Reading a mixed surface: substitutions in a small helical binder against a MarR family regulator

Some protein surfaces offer a binder one kind of chemistry. This one offers several, side by side. A helix presents a small, mostly nonpolar face edged by an acidic residue. Next to it, strands add a polar threonine, a methionine and more greasy side chains, and the neighbouring loops supply a proline, two aspartates and a histidine. A binder must cover the nonpolar ground closely, yet still answer the charges and exposed backbone groups at its margins. The target is a MarR family transcriptional regulator, one of a large family of bacterial DNA-binding proteins. The binder is a minibinder of 88 residues, built from helices. Every structure and every verdict on binding here is computed; none has been measured in a laboratory.

Target sequence: MNKPIGYWIKRLDAALEAQLDATLSRIKLTRRQWHALGALSEGAMLPDQLEDILQPLWGGDTKLRERELAALVGRGLITMIDHRLALSEHGRDTYHQAQRLVEDAREDLSMGIGIDEYAMALSVLERMSLNAERLTR

Starting binder sequence: PTFRQRIRAAQRRYGLTPAQQAAFNRIADEAMRRAGLGLEVKDQELSREERQDLAREIERVAQEAYANGEVDALDLYLFYLVIVALAQ

The two are predicted to dock like this:
Amino acid sequence: MNKPIGYWIKRLDAALEAQLDATLSRIKLTRRQWHALGALSEGAMLPDQLEDILQPLWGGDTKLRERELAALVGRGLITMIDHRLALSEHGRDTYHQAQRLVEDAREDLSMGIGIDEYAMALSVLERMSLNAERLTR
Amino acid sequence: PTFRQRIRAAQRRYGLTPAQQAAFNRIADEAMRRAGLGLEVKDQELSREERQDLAREIERVAQEAYANGEVDALDLYLFYLVIVALAQ
Repeated sequence: MNKPIGYWIKRLDAALEAQLDATLSRIKLTRRQWHALGALSEGAMLPDQLEDILQPLWGGDTKLRERELAALVGRGLITMIDHRLALSEHGRDTYHQAQRLVEDAREDLSMGIGIDEYAMALSVLERMSLNAERLTR
Repeated sequence: PTFRQRIRAAQRRYGLTPAQQAAFNRIADEAMRRAGLGLEVKDQELSREERQDLAREIERVAQEAYANGEVDALDLYLFYLVIVALAQ
């Protein structure tokens, strides 16, 4: 008796989020902080521009956003240059370290799973996602 | 609006506490002094270019205050938001 696809989607999603959090904690980053560093890795920007990028990921809790960004300032990972938030040199190094750790953890998730199996799973999930989106129009 | 009014509006917008407001005001006053400006400049309506120049100096003094332990990281981040508003 097989569990439905929704069971596995929820279970995998929770495990991926937990693994991401555990991976980032090794370098003292929260997932939210990692998103902020990622946005700023694309270039310095105004605080309102950063807010627009992060709001869909963090939700509407302004106090949480302030606390997370202030923590990055306190660690010297982000700074302000000519009225724009930017990664410091240390912030860029930390972001690259995080990327390497996340990539390594992703490889572990595919252990024992063949390339063709993985590609088929991606195709199925994408097609089902598109079908579900059409049904909600 | 005068520069003082712009500072006050931005501090309200971002919810600075009275202690944070006082710290920002001291930082702004020092920046004006370093720029060779009297404190009366706050009672004037400054051009955008003048505001941007002053905001840059305020940013520098704010970063020094943080480095010296006079304000914490949350203070500095909120001050960045105020500074950006002043420069626009």

The starting binder meets the target mainly through its helices 4 and 5. On helix 5, Leu74, Leu76 and Tyr77 cover the target's nonpolar helix face around Ala70 and Val73, while Leu78 and Tyr77 reach target Glu66. Further along, Tyr80 lies against target Thr79 and Met80, and Leu81, Val84 and Ala87 face target Pro47 and His83. On helix 4, Arg56 forms a salt bridge with target Asp82, Glu59 touches target Met80, and the side chains of Gln63 and Tyr66 hydrogen-bond to the backbone of target Met80 and Gly74. Each candidate below is compared with the best design so far, which at first is this one.

The first candidate carries two substitutions on helix 5, Leu78 to Thr and Leu81 to Ile. It is predicted to weaken binding. Binder Leu78 rests against target Glu66, and Thr78 loses that contact, whereas Ile81 stays against target Pro47 as Leu81 did. Threonine is probably too short to cover the same ground as leucine. The starting design remains the best so far.

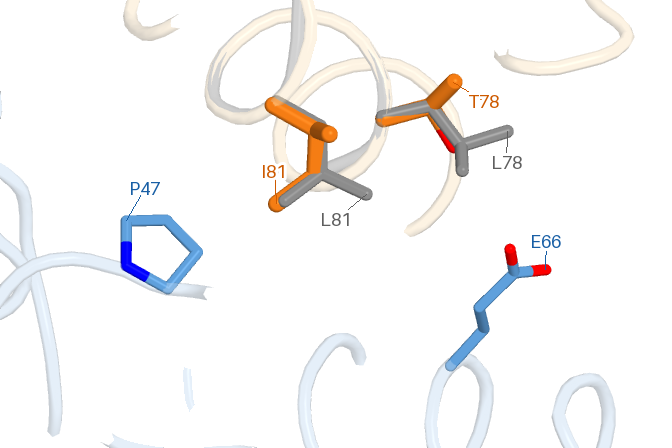
Close-up of Leu78 to Thr and Leu81 to Ile near target Pro47 and Glu66, with the old side chains in gray, the new ones in orange and the target's residues in blue. In every panel, a dashed line is a polar contact in that particular model; the text follows the consensus of the predictions, so the two can differ.

Next come Glu59 to Gln on helix 4 and Leu76 to Tyr on helix 5. This pair is far less likely to bind, by the model. In the best design so far, Glu59 touches target Met80 and Leu76 touches target Val73. The variant cannot be placed on the target with confidence, so its contacts explain nothing in detail. A tyrosine may simply be too large where Leu76 sits. The pair is dropped.

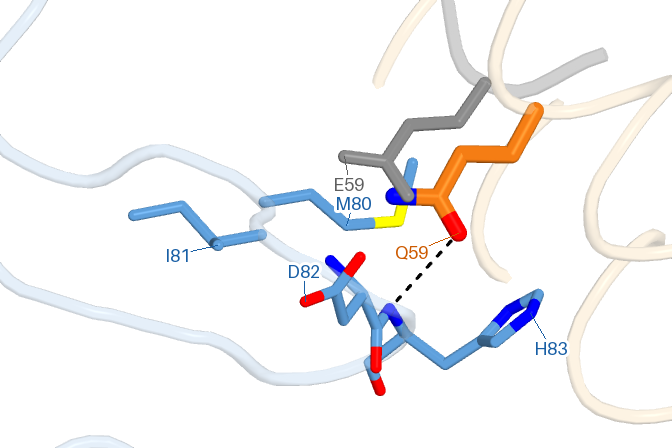
Close-up of Glu59 to Gln near target Met80, Ile81, Asp82 and His83.

Another candidate changes Glu59 to Ala on helix 4 and Ala87 to Pro near the end of helix 5. It is predicted to impair binding. Ala59 keeps only a marginal contact with target Met80, and Pro87 loses the touch on target His83 that Ala87 had. The backbone hydrogen bond from binder Gln52 to His83 also goes, despite small new contacts elsewhere. Alanine likely lacks the reach of glutamate, though the proline may share the blame. The best design stands.

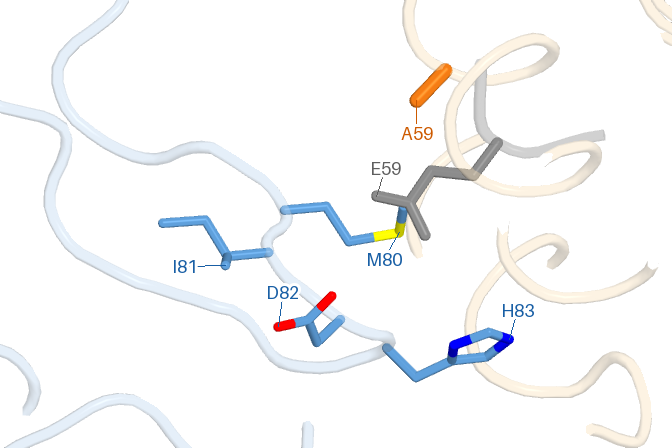
Close-up of Glu59 to Ala near target Met80, Ile81, Asp82 and His83.

Two positions on helix 5 change together in the following candidate, Tyr77 to Val and Val84 to Tyr. The pair is predicted to weaken binding greatly. Val77 still touches target Leu69, Ala70 and Val73 but no longer reaches Glu66. Tyr84 leaves target Met80 and His83 for Leu46 and Asp48, adding a hydrogen bond to Asp48 while keeping Pro47. The loss of the broad aromatic surface of Tyr77 is one plausible cause, but the two changes cannot be separated. Neither is kept.

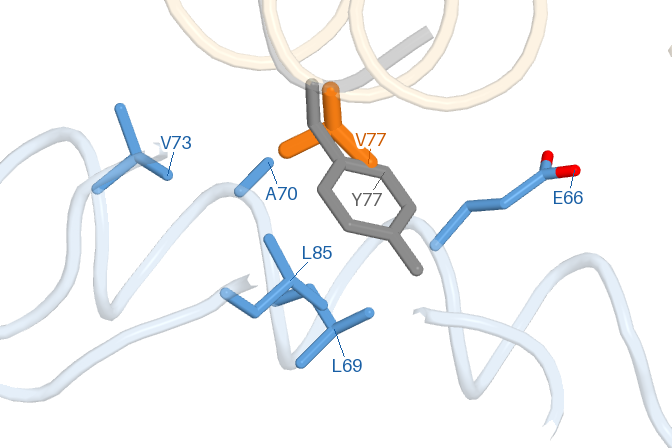
Close-up of Tyr77 to Val near target Glu66, Leu69, Ala70, Val73 and Leu85.

Ala73 to Ser and Leu78 to Asn, both on helix 5, make up another candidate. It is less likely to bind, by the model. Ala73 makes only marginal contact with the target, and Ser73 gains a hydrogen bond to the backbone of target Ala70. Asn78, however, keeps little of Leu78's contact with target Glu66. Asparagine is polar and shorter than leucine, which probably costs more than the new hydrogen bond returns. The best design so far is unchanged.

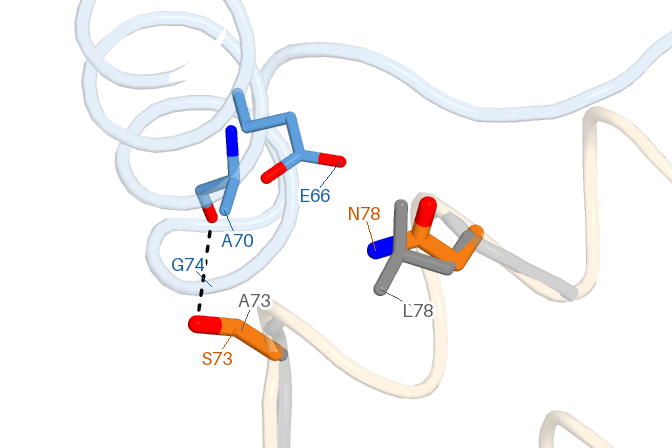
Close-up of Ala73 to Ser and Leu78 to Asn near target Glu66, Ala70 and Gly74.

The next pair is Leu74 to Ala and Leu76 to Tyr, again on helix 5. Binding is predicted to be far weaker. Leu74 normally covers target Ala70 and Leu76 covers target Val73, but this variant has no reliable placement from which to read new contacts. Alanine gives up most of leucine's nonpolar surface, which may add to any trouble from the tyrosine. Both leucines are retained.

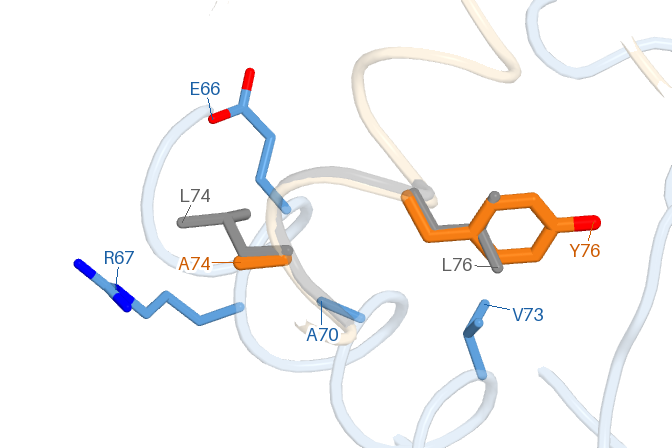
Close-up of Leu74 to Ala and Leu76 to Tyr near target Glu66, Arg67, Ala70 and Val73, with the variant laid onto the earlier design's pose.

Tyr14 to His on helix 1 and Tyr66 to Phe on helix 4 form the next candidate. It is predicted to improve binding. His14 loses only a marginal contact with target Glu66. Tyr66 hydrogen-bonds to the backbone of target Gly74; Phe66 cannot, but its ring rests against that same glycine. Phenylalanine may suit this spot because it keeps the aromatic ring without a hydroxyl group to satisfy, although the histidine could also contribute. Both substitutions are carried forward in the new best design so far.

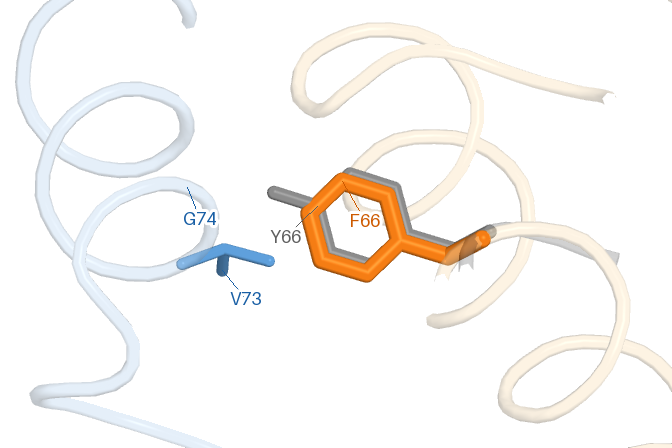
Close-up of Tyr66 to Phe near target Val73 and Gly74.

On that background, a candidate combines Glu59 to Lys on helix 4 with Leu76 to Tyr on helix 5. By the model it is much less likely to bind. The contacts of Glu59 with target Met80 and of Leu76 with target Val73 have no dependable counterpart, because the variant is not confidently placed. Lysine reverses the charge at position 59, but Tyr76 is present too, so the fault cannot be assigned. The best design so far stays in place.

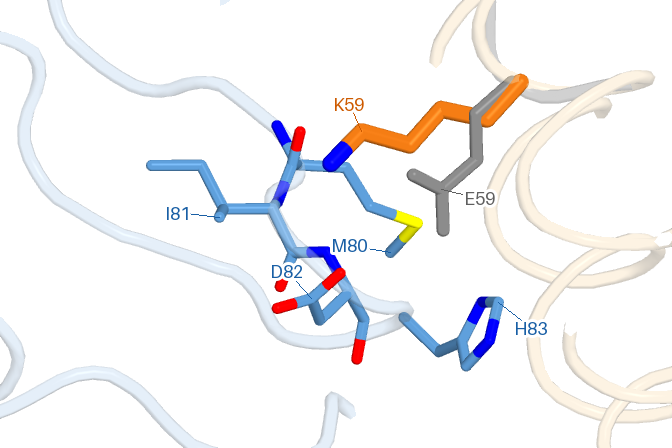
Close-up of Glu59 to Lys near target Met80, Ile81, Asp82 and His83, with the variant laid onto the earlier design's pose.

Leu76 to Ile and Leu78 to Phe follow, both on helix 5. The pair is predicted to weaken binding severely. Phe78 still lies against target Glu66, but Ile76 has only a slight hold on target Val73, and Tyr77 loses its own contact with Val73. Isoleucine is as nonpolar as leucine but branches closer to the backbone, so shape, rather than greasiness, may be the difficulty. Neither substitution is adopted.

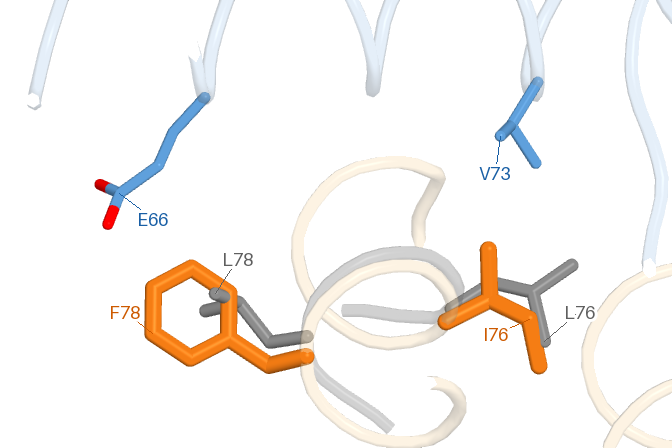
Close-up of Leu76 to Ile and Leu78 to Phe near target Glu66 and Val73.

The next candidate has Phe66 to Asn on helix 4 and Val84 to Thr on helix 5. It is predicted to impair binding. Asn66 loses the contact with target Gly74. Thr84 keeps target Pro47 and forms a hydrogen bond to the backbone of target His83, while giving up Met80. The small, polar asparagine probably cannot replace the ring of phenylalanine, though the threonine's share remains unknown. Phe66 and Val84 stay.

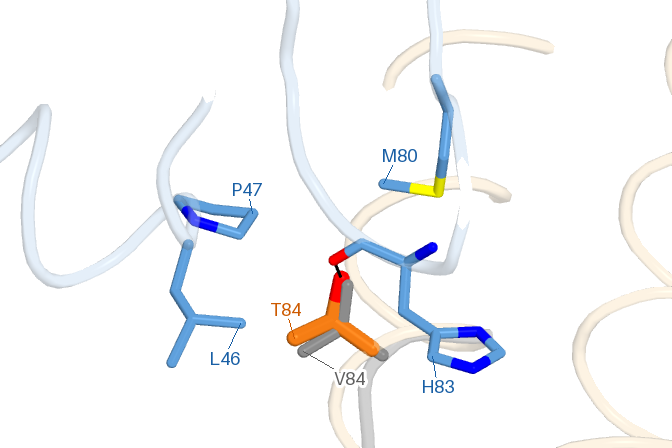
Close-up of Val84 to Thr near target Leu46, Pro47, Met80 and His83.

Glu59 to Asn on helix 4 is then paired with Leu81 to Tyr on helix 5. Predicted binding is essentially unchanged. Asn59 remains against target Met80 and hydrogen-bonds to its backbone, and Tyr81 still covers target Pro47 as Leu81 does. Position 81 appears to accept an aromatic side chain as readily as an aliphatic one, presumably because either offers nonpolar surface to the proline. With no gain, the best design is kept.

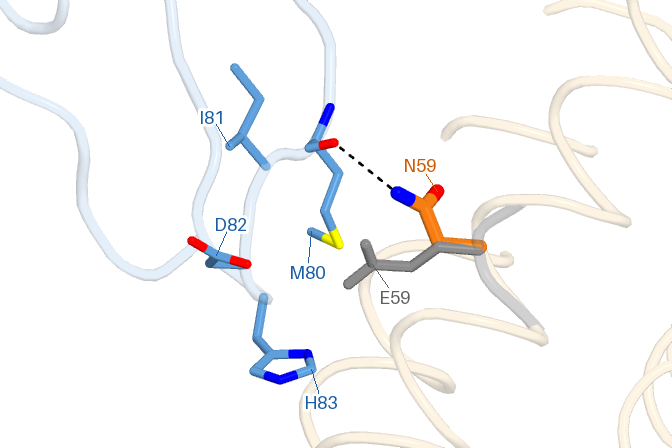
Close-up of Glu59 to Asn near target Met80, Ile81, Asp82 and His83.

Pro1 to Met, in the loop at the start of the chain, and Asp75 to Glu, on helix 5, come next. The model expects no real change in binding. Neither residue has a lasting contact with the target before or after, and the only new touch is from binder Ala55 to target His83. Asp75 to Glu also preserves the negative charge, so a neutral result is unsurprising. The pair is not carried forward.

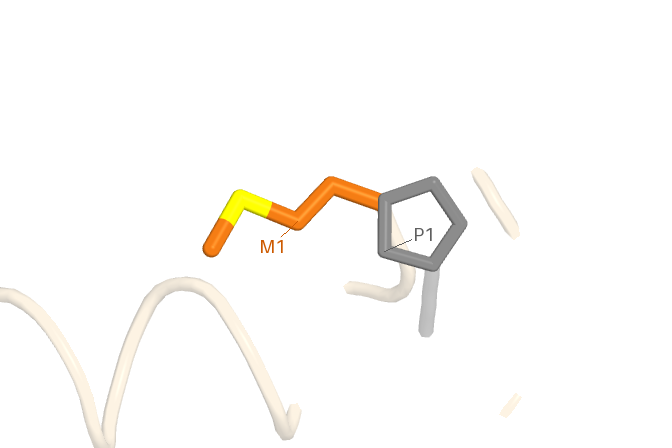
Close-up of Pro1 to Met, with no target residue close enough to be drawn.

Arginine enters twice in another candidate, as Gln63 to Arg on helix 4 and Leu81 to Arg on helix 5. Binding is predicted to stay about the same. Arg63 keeps the side-chain hydrogen bonds of Gln63 to target Thr79 and to the backbone of target Met80. Arg81 holds its place against target Pro47 and adds a salt bridge with Asp48, but Arg56 loses its salt bridge with Asp82. One ionic contact gained for one lost may explain the balance. The best design does not change.

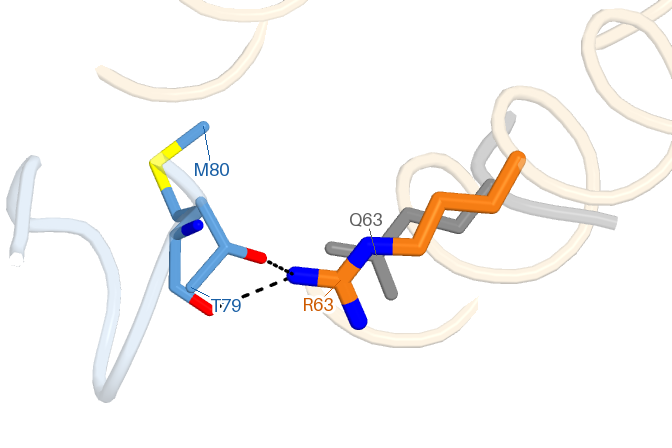
Close-up of Gln63 to Arg near target Thr79 and Met80.

Val84 to Ser on helix 5 and Gln88 to Glu at the chain's end make the next candidate. It is more likely to bind, by the model. Ser84 keeps target Pro47, gives up Met80 and hydrogen-bonds to the backbone of target His83; residue 88 has no lasting contact in either form. A small polar side chain may suit this edge. Yet Thr84 makes the same contacts in a weaker candidate, alongside Asn66, so contacts alone do not settle the matter. Both substitutions are carried forward, joining His14 and Phe66.

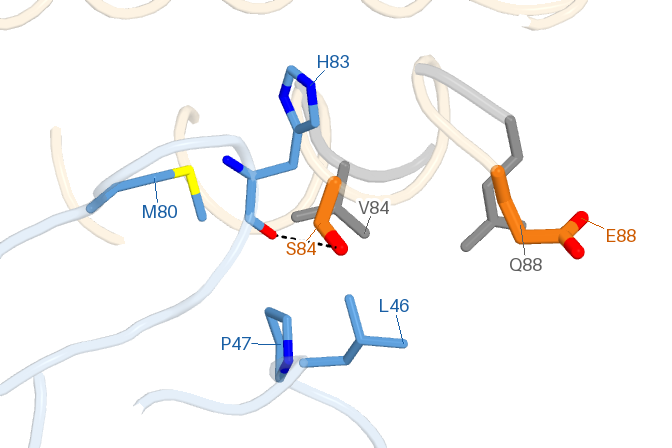
Close-up of Val84 to Ser and Gln88 to Glu near target Leu46, Pro47, Met80 and His83.

Arg13 to His on helix 1 and Gln63 to Tyr on helix 4 are combined next. This candidate is predicted to bind far more weakly. Arg13 forms a salt bridge with target Asp48, which His13 does not. Tyr63 loses both hydrogen bonds that Gln63 makes, to Thr79 and to the Met80 backbone. Losing several polar contacts at once probably hurts, though which position matters more is unclear. Arg13 and Gln63 remain.

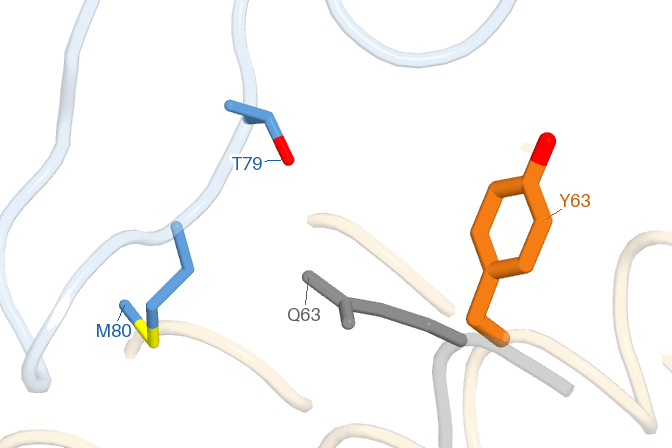
Close-up of Gln63 to Tyr near target Thr79 and Met80.

Ala28 to Val on helix 2 accompanies Gln52 to Arg on helix 4. The prediction is for no meaningful change in binding. Residue 28 lies away from the target in both forms, and Arg52 rests against target His83 just as Gln52 does. Both side chains at position 52 are long and polar, which may be all this contact asks. The best design so far is retained.

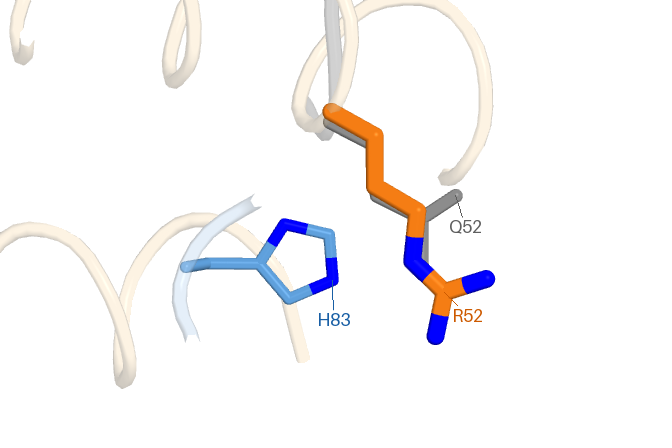
Close-up of Gln52 to Arg near target His83.

Another helix 5 pair is Leu74 to Ile and Leu76 to Asn. It is predicted to weaken binding markedly, by a large step. Ile74 still touches target Ala70 and Asn76 still touches target Val73, while Phe66 shifts from Gly74 to Val73. The list of contacts hardly accounts for so large a drop; a polar asparagine facing a valine is one likely reason. Both leucines are kept.

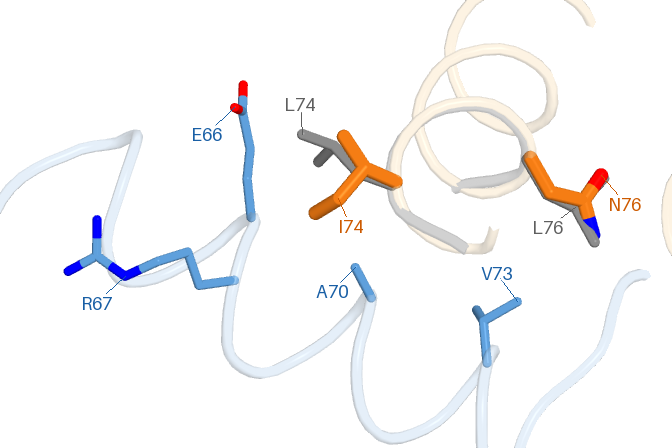
Close-up of Leu74 to Ile and Leu76 to Asn near target Glu66, Arg67, Ala70 and Val73.

Ala55 to Leu on helix 4 and Tyr77 to Gln on helix 5 form the next candidate. By the model, it is far less likely to bind. Leu55 gains a firmer contact with target His83, but Gln52 and Ser84 lose theirs. Gln77 still touches target Leu69, Ala70 and Val73 but not Glu66. Glutamine lacks the aromatic surface of tyrosine, a probable handicap here, although Leu55 may also disturb the His83 edge. Neither substitution is kept.

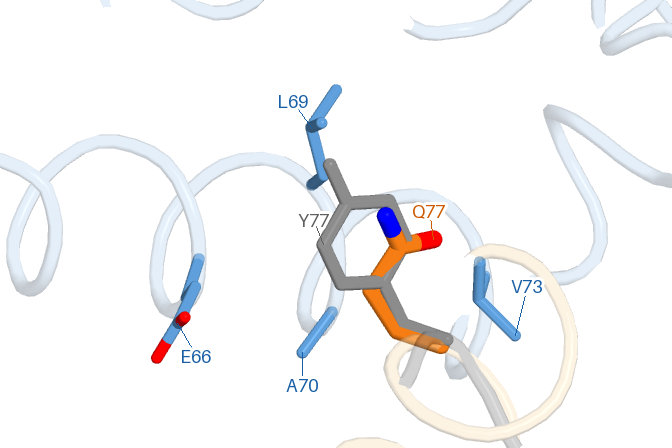
Close-up of Tyr77 to Gln near target Glu66, Leu69, Ala70 and Val73.

The overall best is therefore the design with Tyr14 to His, Tyr66 to Phe, Val84 to Ser and Gln88 to Glu. It is predicted to bind far more strongly than the starting design, and its modelled interface is confident.

Final binder sequence: PTFRQRIRAAQRRHGLTPAQQAAFNRIADEAMRRAGLGLEVKDQELSREERQDLAREIERVAQEAFANGEVDALDLYLFYLVISALAE

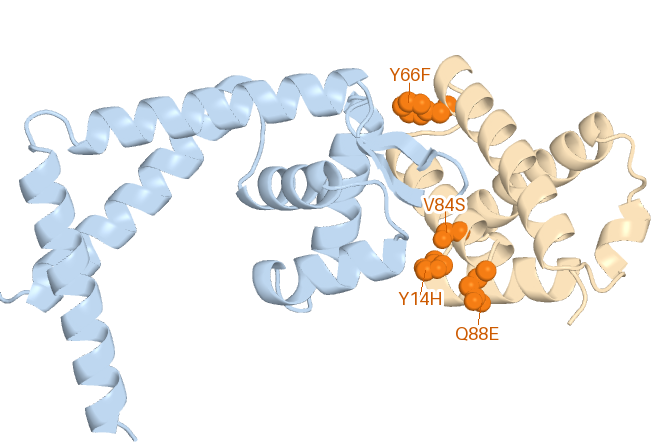
The whole final complex, with the target in pale blue, the binder in pale orange and the side chains that differ from the start as orange spheres.

What does this target want from a binder? The predictions favor a nonpolar core on helix 5, set against target Ala70 and Val73. Leucine is the safest choice at binder positions 74 and 76: every candidate that alters Leu76, whether to tyrosine, isoleucine or asparagine, is predicted to fall far behind, though always with a second change present. Tyrosine is favored at 77, where valine and glutamine both accompany large predicted losses and both lose Glu66. Leucine is also the prudent choice at 78, since the pairs with threonine, asparagine or phenylalanine all do worse.

Around that core, the predictions favor an aromatic residue at 66, with phenylalanine in the best design and asparagine in a weaker one. At 63, a side chain that can hydrogen-bond to Thr79 and the Met80 backbone looks useful: glutamine and arginine both do so, while tyrosine does not. Arg13 and Arg56 answer the target's aspartates, and keeping them is sensible, although Arg56 is never itself substituted and Arg13 changes only alongside Gln63. Near Pro47 and His83, serine at 84 belongs to the best design, while tyrosine and threonine appear only in weaker pairs.

Other positions are more forgiving. Position 81 accepts tyrosine or arginine in pairs predicted to be neutral, and position 52 accepts arginine. Glutamate at 59 can apparently give way to asparagine, but alanine sits in a weaker pair, and glutamine and lysine are tested only beside Tyr76, so they remain unjudged. What the predictions advise against most consistently is disturbing the leucine and tyrosine core for the sake of a new contact at the edge.